Minibinder variants against a Nevskiaceae DUF2505 domain-containing protein

A methionine set between a glycine and a proline marked one loop of the site on the target, a DUF2505 domain-containing protein from Nevskiaceae. The site also took in other largely nonpolar loops, a helix, and strands bearing charged side chains. All structures and outcomes described here were computed, and none was measured.

Target sequence: MTKHPMKTRYPAPAATVLRMLTDRDFHARKLEKLGLPKYEILDHAFDGQQFRIRIERRVPVTMPGGKKAGETTVINEEHWNLAERKGVVKVETKGMPLQMSCDSSIAEDGDGCVVTLDWSIEAKIPVVGGQFEKFVVNDIESRAADETRVALELLEDYR

Starting binder, 85 residues: SKKITEKDRKKAKKKLKELRKEIKEVQIRIKKQGSKKDPANYRELKEILRILKRLRKRFKDDREIADRIQGLISVVLYVIEQLFN

Predicted starting complex, target first:
Amino acid sequence: MTKHPMKTRYPAPAATVLRMLTDRDFHARKLEKLGLPKYEILDHAFDGQQFRIRIERRVPVTMPGGKKAGETTVINEEHWNLAERKGVVKVETKGMPLQMSCDSSIAEDGDGCVVTLDWSIEAKIPVVGGQFEKFVVNDIESRAADETRVALELLEDYR
Amino acid sequence: SKKITEKDRKKAKKKLKELRKEIKEVQIRIKKQGSKKDPANYRELKEILRILKRLRKRFKDDREIADRIQGLISVVLYVIEQLFN
């Protein structure tokens, strides 16, 4: 199992960022702006304190070296507790012996806030499981800049 | 009309369990061999990959089965890349 912490600062109060993160439409628009239109929102609920969204995606499978090896189904389930300002994402990649989750928290930081992401990645693949986990970490890191850029663009609609 | 039957799905699931076991056995054998790159292991992985690709084509419209096949294809390709490149 590989643990991988990440941090992102948003130039907005934590409440503003949480309003964005708990808006159903934000999650759809983020995927559209990232060029990932093959998705379906399977389930969604928000009661003002507890947020849940479940999204199915068809994604290309890319091997080390950038070679494409087909497509697979990914299910993301994301929860936020607004009182605690904590979230969790669980990622299921269909057919893969891979479990991924991310514990998230948001803290005020001057006129902005910092979102901390604590990823946990476990690949049950004999011999090469640890190397595959590192590949997954590198993939998460390689996508982080674009995801942050899109989130910052969309944040303007929540101010 | 050659729709995939439930009997076909059950047979495919059984074959996929067998292929998963074969992949594990090859990986364990490679680990015991250390750094040696035995061509027989590469050839066995390539054969497994060929079978999986044929199954993927046949079950392309069955998302559950196709996703399981793709998962195994991805593992085999990753093993080949890491151990023979």

The starting binder made most of its contacts through helix 3, from Arg63 and Asp67 at the charged end of the site to Tyr78 at the nonpolar end. Helix 1 rested against target Pro126 and Val127. Every mutation below was made in the binder.

Round 1 assessed Val75Ile with Tyr78Phe, and the binder was predicted to far outperform the start. Val75 had touched target Ile125, while the longer isoleucine also reached Met96 and Pro97. Phe78 gave up the tyrosine's hydrogen bonds to the backbone of target Gln131 and Phe132, but kept its packing and added target Phe135. Both changes plausibly suited a nonpolar surface, though this round could not separate them. Both were carried forward.

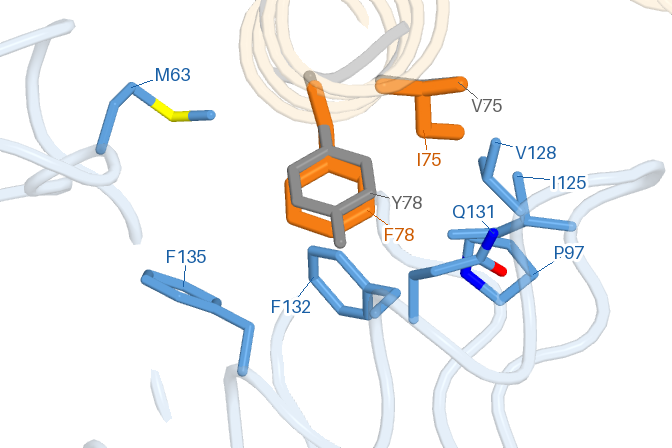
Val75Ile and Tyr78Phe, with old side chains in gray, new ones in orange, and target residues including Pro97, Ile125, Phe132 and Phe135 in blue. In every panel, a dashed line is a polar contact in that particular model; a bond that most other predictions lack is treated as absent in the text.

Round 2 introduced Ser74Thr in helix 3, and the predicted consequence for complex formation was a gain. Serine had only grazed target Val61, Met63 and Met96, whereas threonine settled against Val61 and Met96. Its extra methyl group probably filled a small gap between them. Thr74 joined the best design so far.

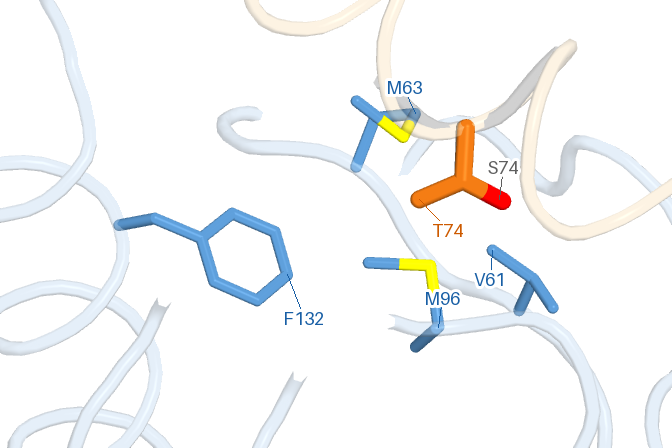
Ser74Thr among target Val61, Met63, Met96 and Phe132.

Round 3 evaluated Gln27Met in helix 1, and this binder was predicted to bind far more weakly than the best design so far. Glutamine had leaned on target Pro126 and hydrogen-bonded to its backbone. Methionine lay instead against target Val128, Gln131, Phe132 and Phe135, and the binder shifted position. The nonpolar side chain may have drawn helix 1 out of place. Gln27 stayed.

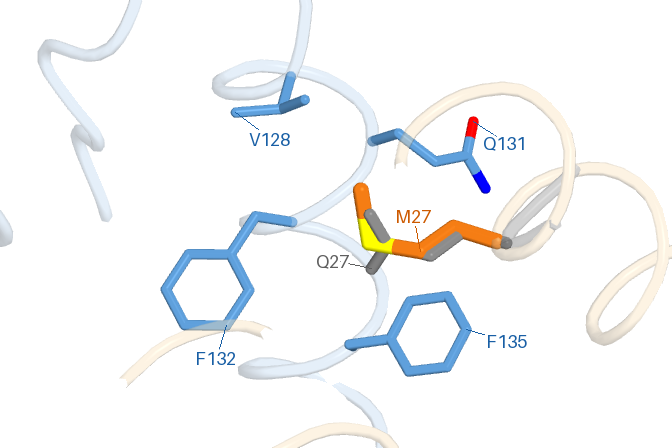
Gln27Met near target Val128, Gln131, Phe132 and Phe135, with the old binder laid onto the new pose.

For round 4, Arg68Ser with Ile75Tyr, the computed binding outlook was strongly negative. Binder position 68 hardly reached target Gly95 with either side chain. Tyr75 kept target Pro97 and Ile125 but lost Met96, and binder Gln27 and Arg56 lost their hydrogen bonds to the target backbone. The ring may have been too bulky, although its effect was not isolated. Neither mutation was kept.

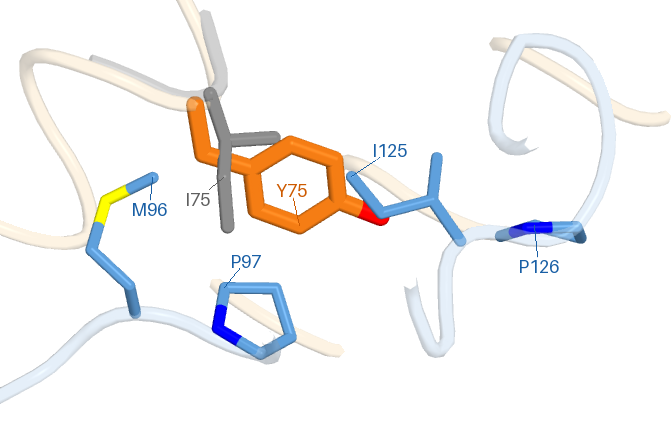
Ile75Tyr beside target Met96, Pro97, Ile125 and Pro126.

Round 5 assessed Ile75Leu alone, and the binder was predicted to underperform the best design so far. Leucine retained target Ile125 but no longer met Met96 or Pro97. Since leucine and isoleucine are the same size, the difference probably lay in where the side chain branched. Ile75 remained.

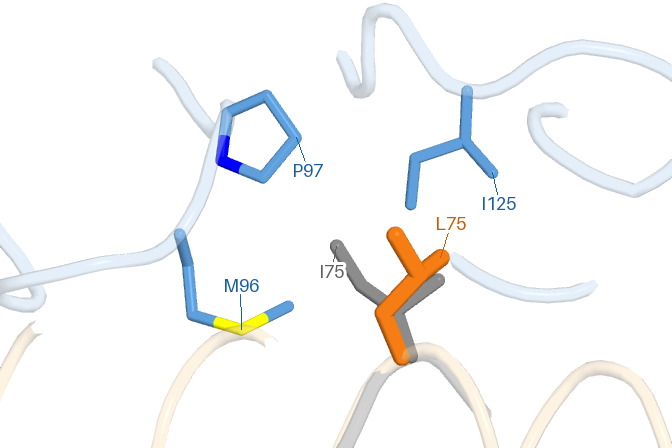
Ile75Leu with target Met96, Pro97 and Ile125.

Round 6 paired Gly71Ile with Gln82Asn in helix 3, for a large predicted loss in complex formation. Ile71 pressed on target Gly95 and Met96, which glycine had only skimmed, while binder Thr74 and Ile75 both lost Met96. The shorter Asn82 surrendered the glutamine's packing against target Val128 and Gln131. Crowding at one position, lost reach at the other, or both could have been responsible. The pair was dropped.

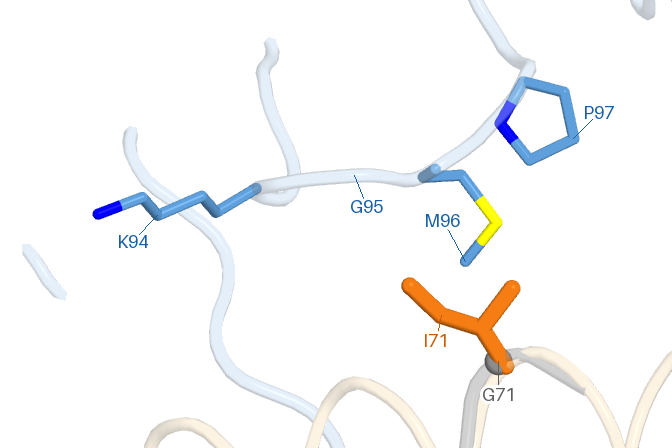
Gly71Ile facing target Lys94, Gly95, Met96 and Pro97.

Round 7 evaluated Gly71Lys with Leu77Arg, and modelled binding was far weaker than for the best design so far. Lys71 lay along target Gly95, Met96 and Pro97, and Arg77 added target Ala69 to the leucine's contact with Met63. However, binder Thr74 lost target Val61, and binder Ile75 again lost Met96. A side chain at position 71 may have disturbed the neighbouring packing, and a charge beside Met63 may have added to the cost. Neither change was retained.

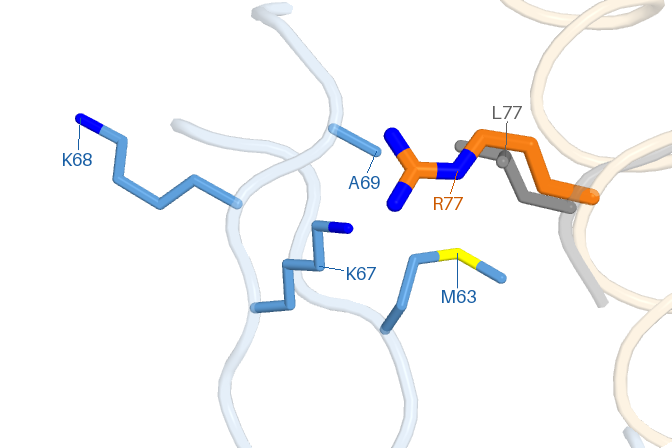
Leu77Arg near target Met63, Lys67, Lys68 and Ala69.

For round 8, Lys53Glu with Leu83Phe, the predicted binding outlook was about neutral. Binder position 53, in helix 2, had no lasting target contact with either charge. Near the end of helix 3, Phe83 covered target Val127 and Val128 just as leucine had, and contacts gained elsewhere brought no evident benefit. The best design so far was unchanged.

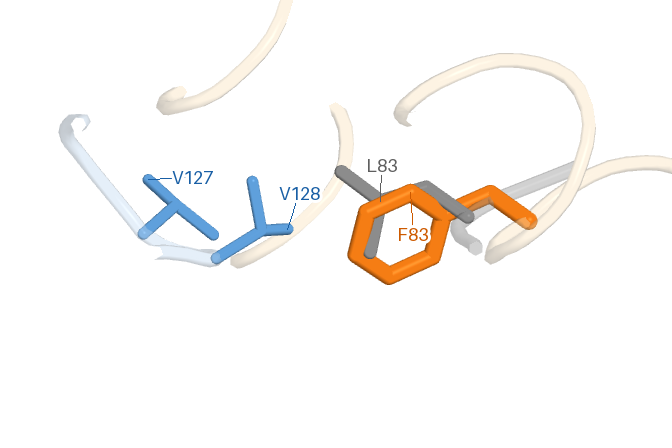
Leu83Phe with target Val127 and Val128.

Round 9 assessed Asp67Leu with Ile75Gln, and the binder was predicted to fall far short of the best design so far. Asp67 had formed a salt bridge with target Arg58 and a hydrogen bond with Thr73, while Ile75 had sat among nonpolar side chains. The variant could not be placed reliably on the target, so its contacts were unknown. Each mutation plausibly mismatched the polarity of its surroundings, and both were discarded.

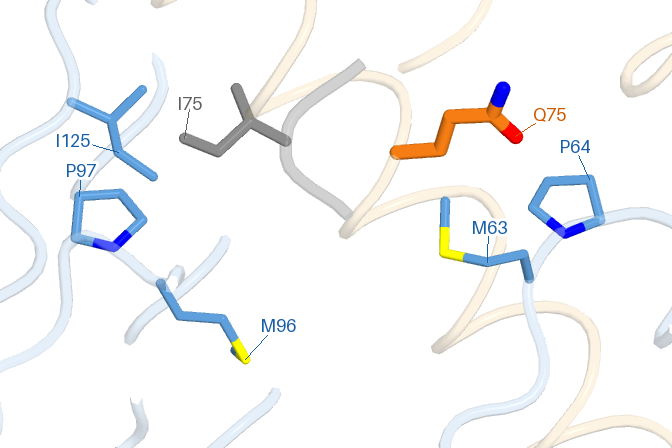
Ile75Gln with target Met63, Pro64, Met96, Pro97 and Ile125.

Round 10 combined Asp67Tyr with Ile75Leu, and the computed effect on complex formation was a large loss. Tyr67 rested on target Thr73 and Lys94 without the aspartate's salt bridge or hydrogen bond, and Leu75 scarcely reached target Ile125. Leucine alone had cost less in round 5, which suggested that replacing the aspartate did further harm. Asp67 and Ile75 stayed.

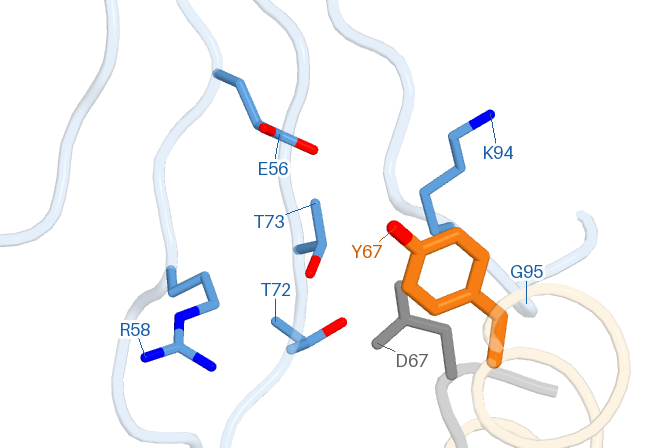
Asp67Tyr among target Glu56, Arg58, Thr73 and Lys94.

Round 11 evaluated Thr5Lys, and this binder was expected to bind about as strongly as the best design so far. The position lay in a binder loop, where neither residue held any persistent contact with the target. The mutation was not carried forward.

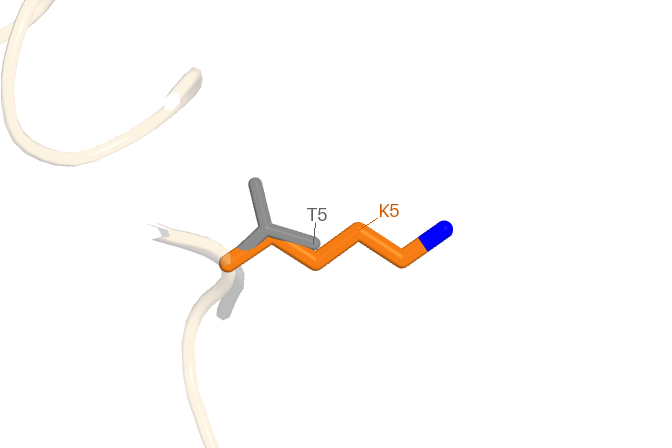
Thr5Lys, with no target residue close enough to be drawn.

For round 12, Asp67Glu with Thr74Ser, the modelled binding outlook was negative. Glutamate preserved the aspartate's interactions with target Arg58, Thr73 and Lys94, but serine lost the threonine's close fit against target Val61 and Met96. Reversing round 2 could have accounted for the decline, so glutamate may have been tolerated, though it was not tested alone. Neither was adopted.

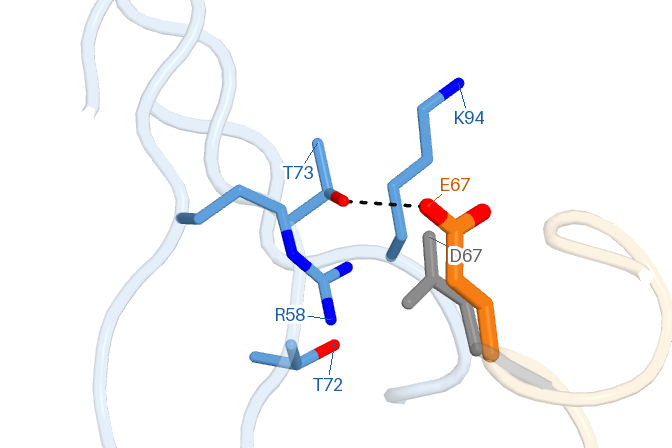
Asp67Glu beside target Arg58, Thr72, Thr73 and Lys94.

Round 13 assessed Phe78Asn, and the binder was predicted to perform far below the best design so far. The phenyl ring had occupied a pocket formed by target Met63, Pro64, Val128, Gln131, Phe132 and Phe135. No dependable bound structure emerged with asparagine, which was presumably too small and polar to replace it. Phe78 was retained.

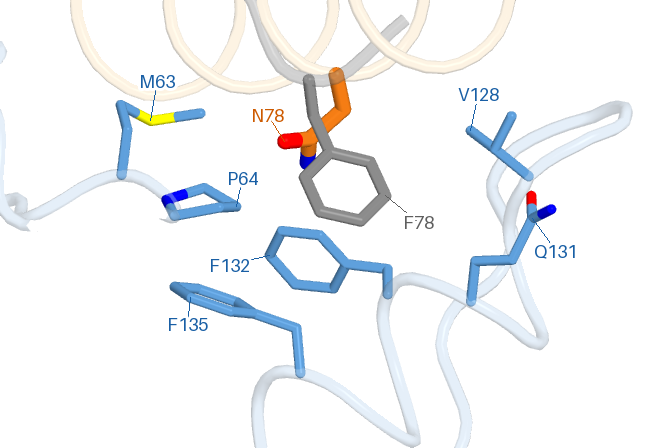
Phe78Asn laid onto the earlier design's pose, with target Met63, Pro64, Val128, Gln131, Phe132 and Phe135.

Round 14 tried Phe78Gln, with a large predicted loss in complex formation. Of the ring's partners, glutamine reached only target Met63 and Phe132, and binder Ile75, Gln82 and Leu83 also lost contacts. A flexible amide seemed a poor substitute for a broad nonpolar face, and it was set aside.

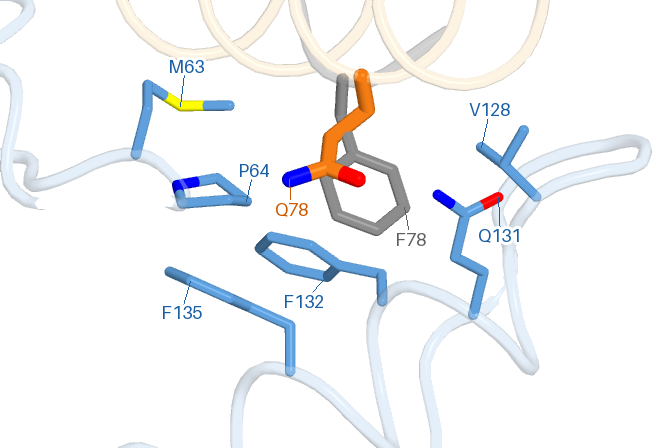
Phe78Gln among target Met63, Pro64, Val128, Gln131, Phe132 and Phe135.

Round 15 evaluated Arg56Thr with Phe78Leu, and computed binding was much weaker than for the best design so far. In helix 2, Thr56 lost the arginine's hydrogen bond to the backbone of target Ala69. Leu78 stayed in the pocket but missed target Gln131 and Phe135. Nonpolar character without the ring's reach may have been insufficient, although the lost hydrogen bond could also have mattered. Both mutations were left behind.

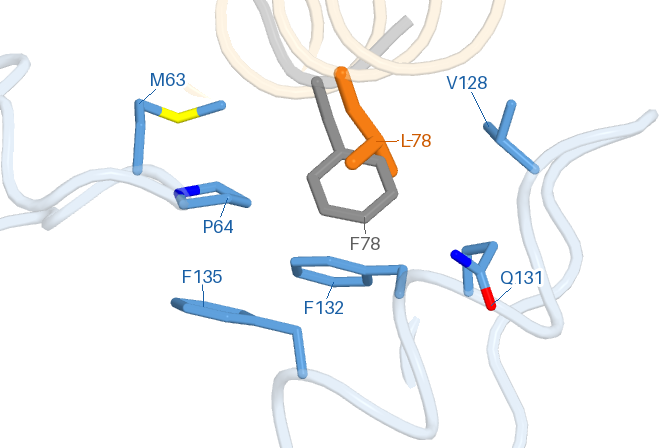
Phe78Leu with target Met63, Pro64, Val128, Gln131, Phe132 and Phe135.

For round 16, Phe78Tyr, the predicted binding outlook was strongly negative. Tyrosine met the same target residues as phenylalanine and added a hydrogen bond to the backbone of target Gln131, while binder Gln82 lost its contact with that residue. These contacts hardly explained so large a drop. Possibly the hydroxyl cost more to remove from water than its hydrogen bond repaid. This single reversal indicated that Phe78 had contributed to the gain in round 1, and phenylalanine stayed.

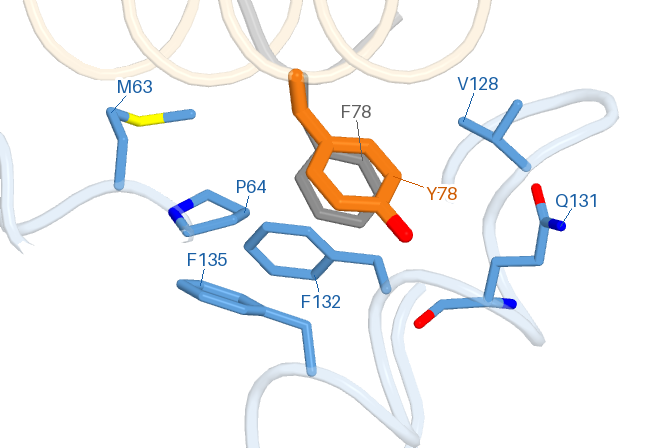
Phe78Tyr beside target Met63, Pro64, Val128, Gln131, Phe132 and Phe135.

Round 17 assessed Arg63Ile with Gln82Asn, and the binder was predicted to trail the best design so far by a wide margin. Arg63 had made a salt bridge with target Glu56 and lain against target Arg58 despite their like charges. Gln82 had touched target Val128 and Gln131. The variant's placement was too uncertain to read new contacts, though it may have loosened both ends of helix 3. Neither change was kept.

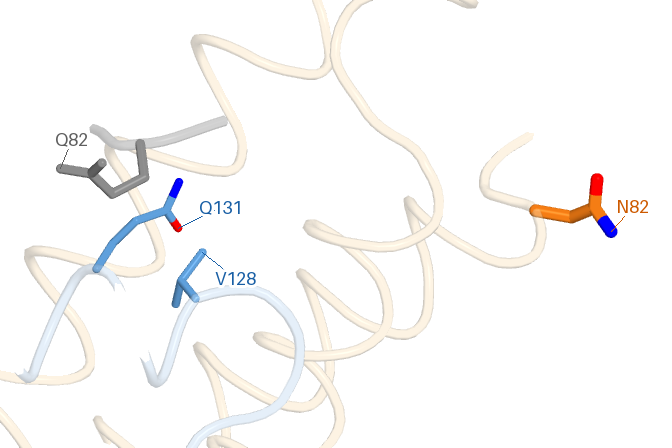
Gln82Asn laid onto the earlier design's pose, near target Val128 and Gln131.

Round 18 paired Lys24Asp with Glu81Asp, and the predicted consequence for complex formation was a gain. In helix 1, Asp24 touched target Pro126 as lysine had. In helix 3, Asp81 met target Pro64, where glutamate had made no lasting contact. Binder Arg20 gained a hydrogen bond to the backbone of target Lys124, and binder Thr74 reached target Phe132. Binder Gln27 traded its hydrogen bond for contact with target Val127, and binder Gln82 lost target Val128. The shorter side chains may have let the helices settle more favorably, but neither could be credited alone. Both were kept.

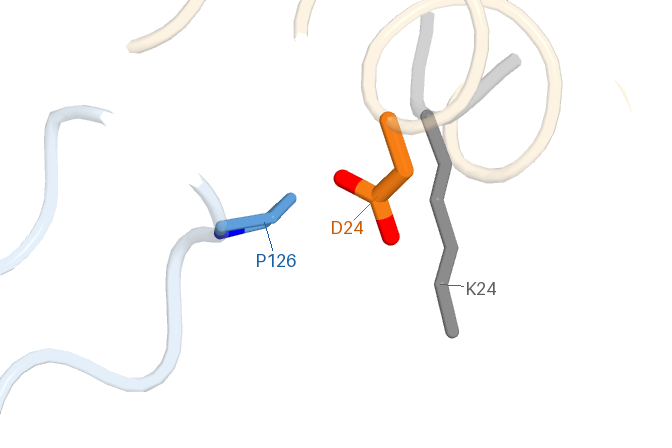
Lys24Asp beside target Pro126.

The best design overall came from round 18. It carried Lys24Asp, Ser74Thr, Val75Ile, Tyr78Phe and Glu81Asp, and was predicted to bind far better than the start.

Final sequence: SKKITEKDRKKAKKKLKELRKEIDEVQIRIKKQGSKKDPANYRELKEILRILKRLRKRFKDDREIADRIQGLITIVLFVIDQLFN

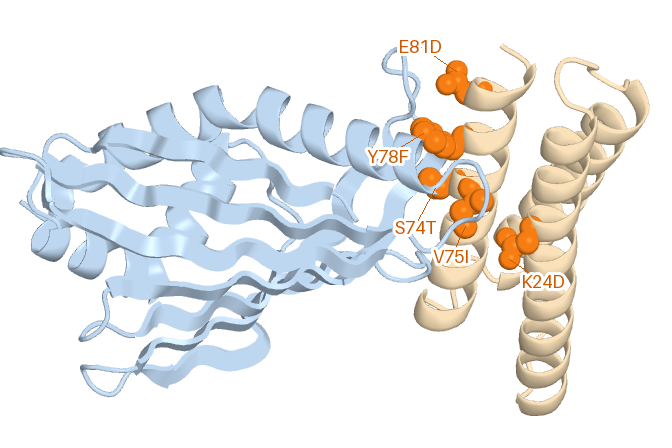
The whole final complex, with the target in pale blue, the binder in pale orange, and side chains that differ from the start as orange spheres.

Against this target, the predictions favored a closely fitted, mostly nonpolar face on binder helix 3. Single mutations supported phenylalanine at 78 for the pocket around target Met63 and Phe132, isoleucine at 75 to span target Met96, Pro97 and Ile125, and threonine at 74 against target Val61 and Met96. They argued against tyrosine or an amide at 78, leucine at 75, and methionine in place of Gln27 on helix 1.

With less certainty, because the mutations came in pairs, the predictions favored an acidic side chain at binder position 67 facing target Arg58 and Thr73, aspartates at binder positions 24 and 81, and keeping the binder's Arg56, Arg63, Gly71, Leu77 and Gln82. They disfavored removing the charge at 67 or adding bulk at 71, where new contacts came with poorer packing by the binder's Thr74 and Ile75.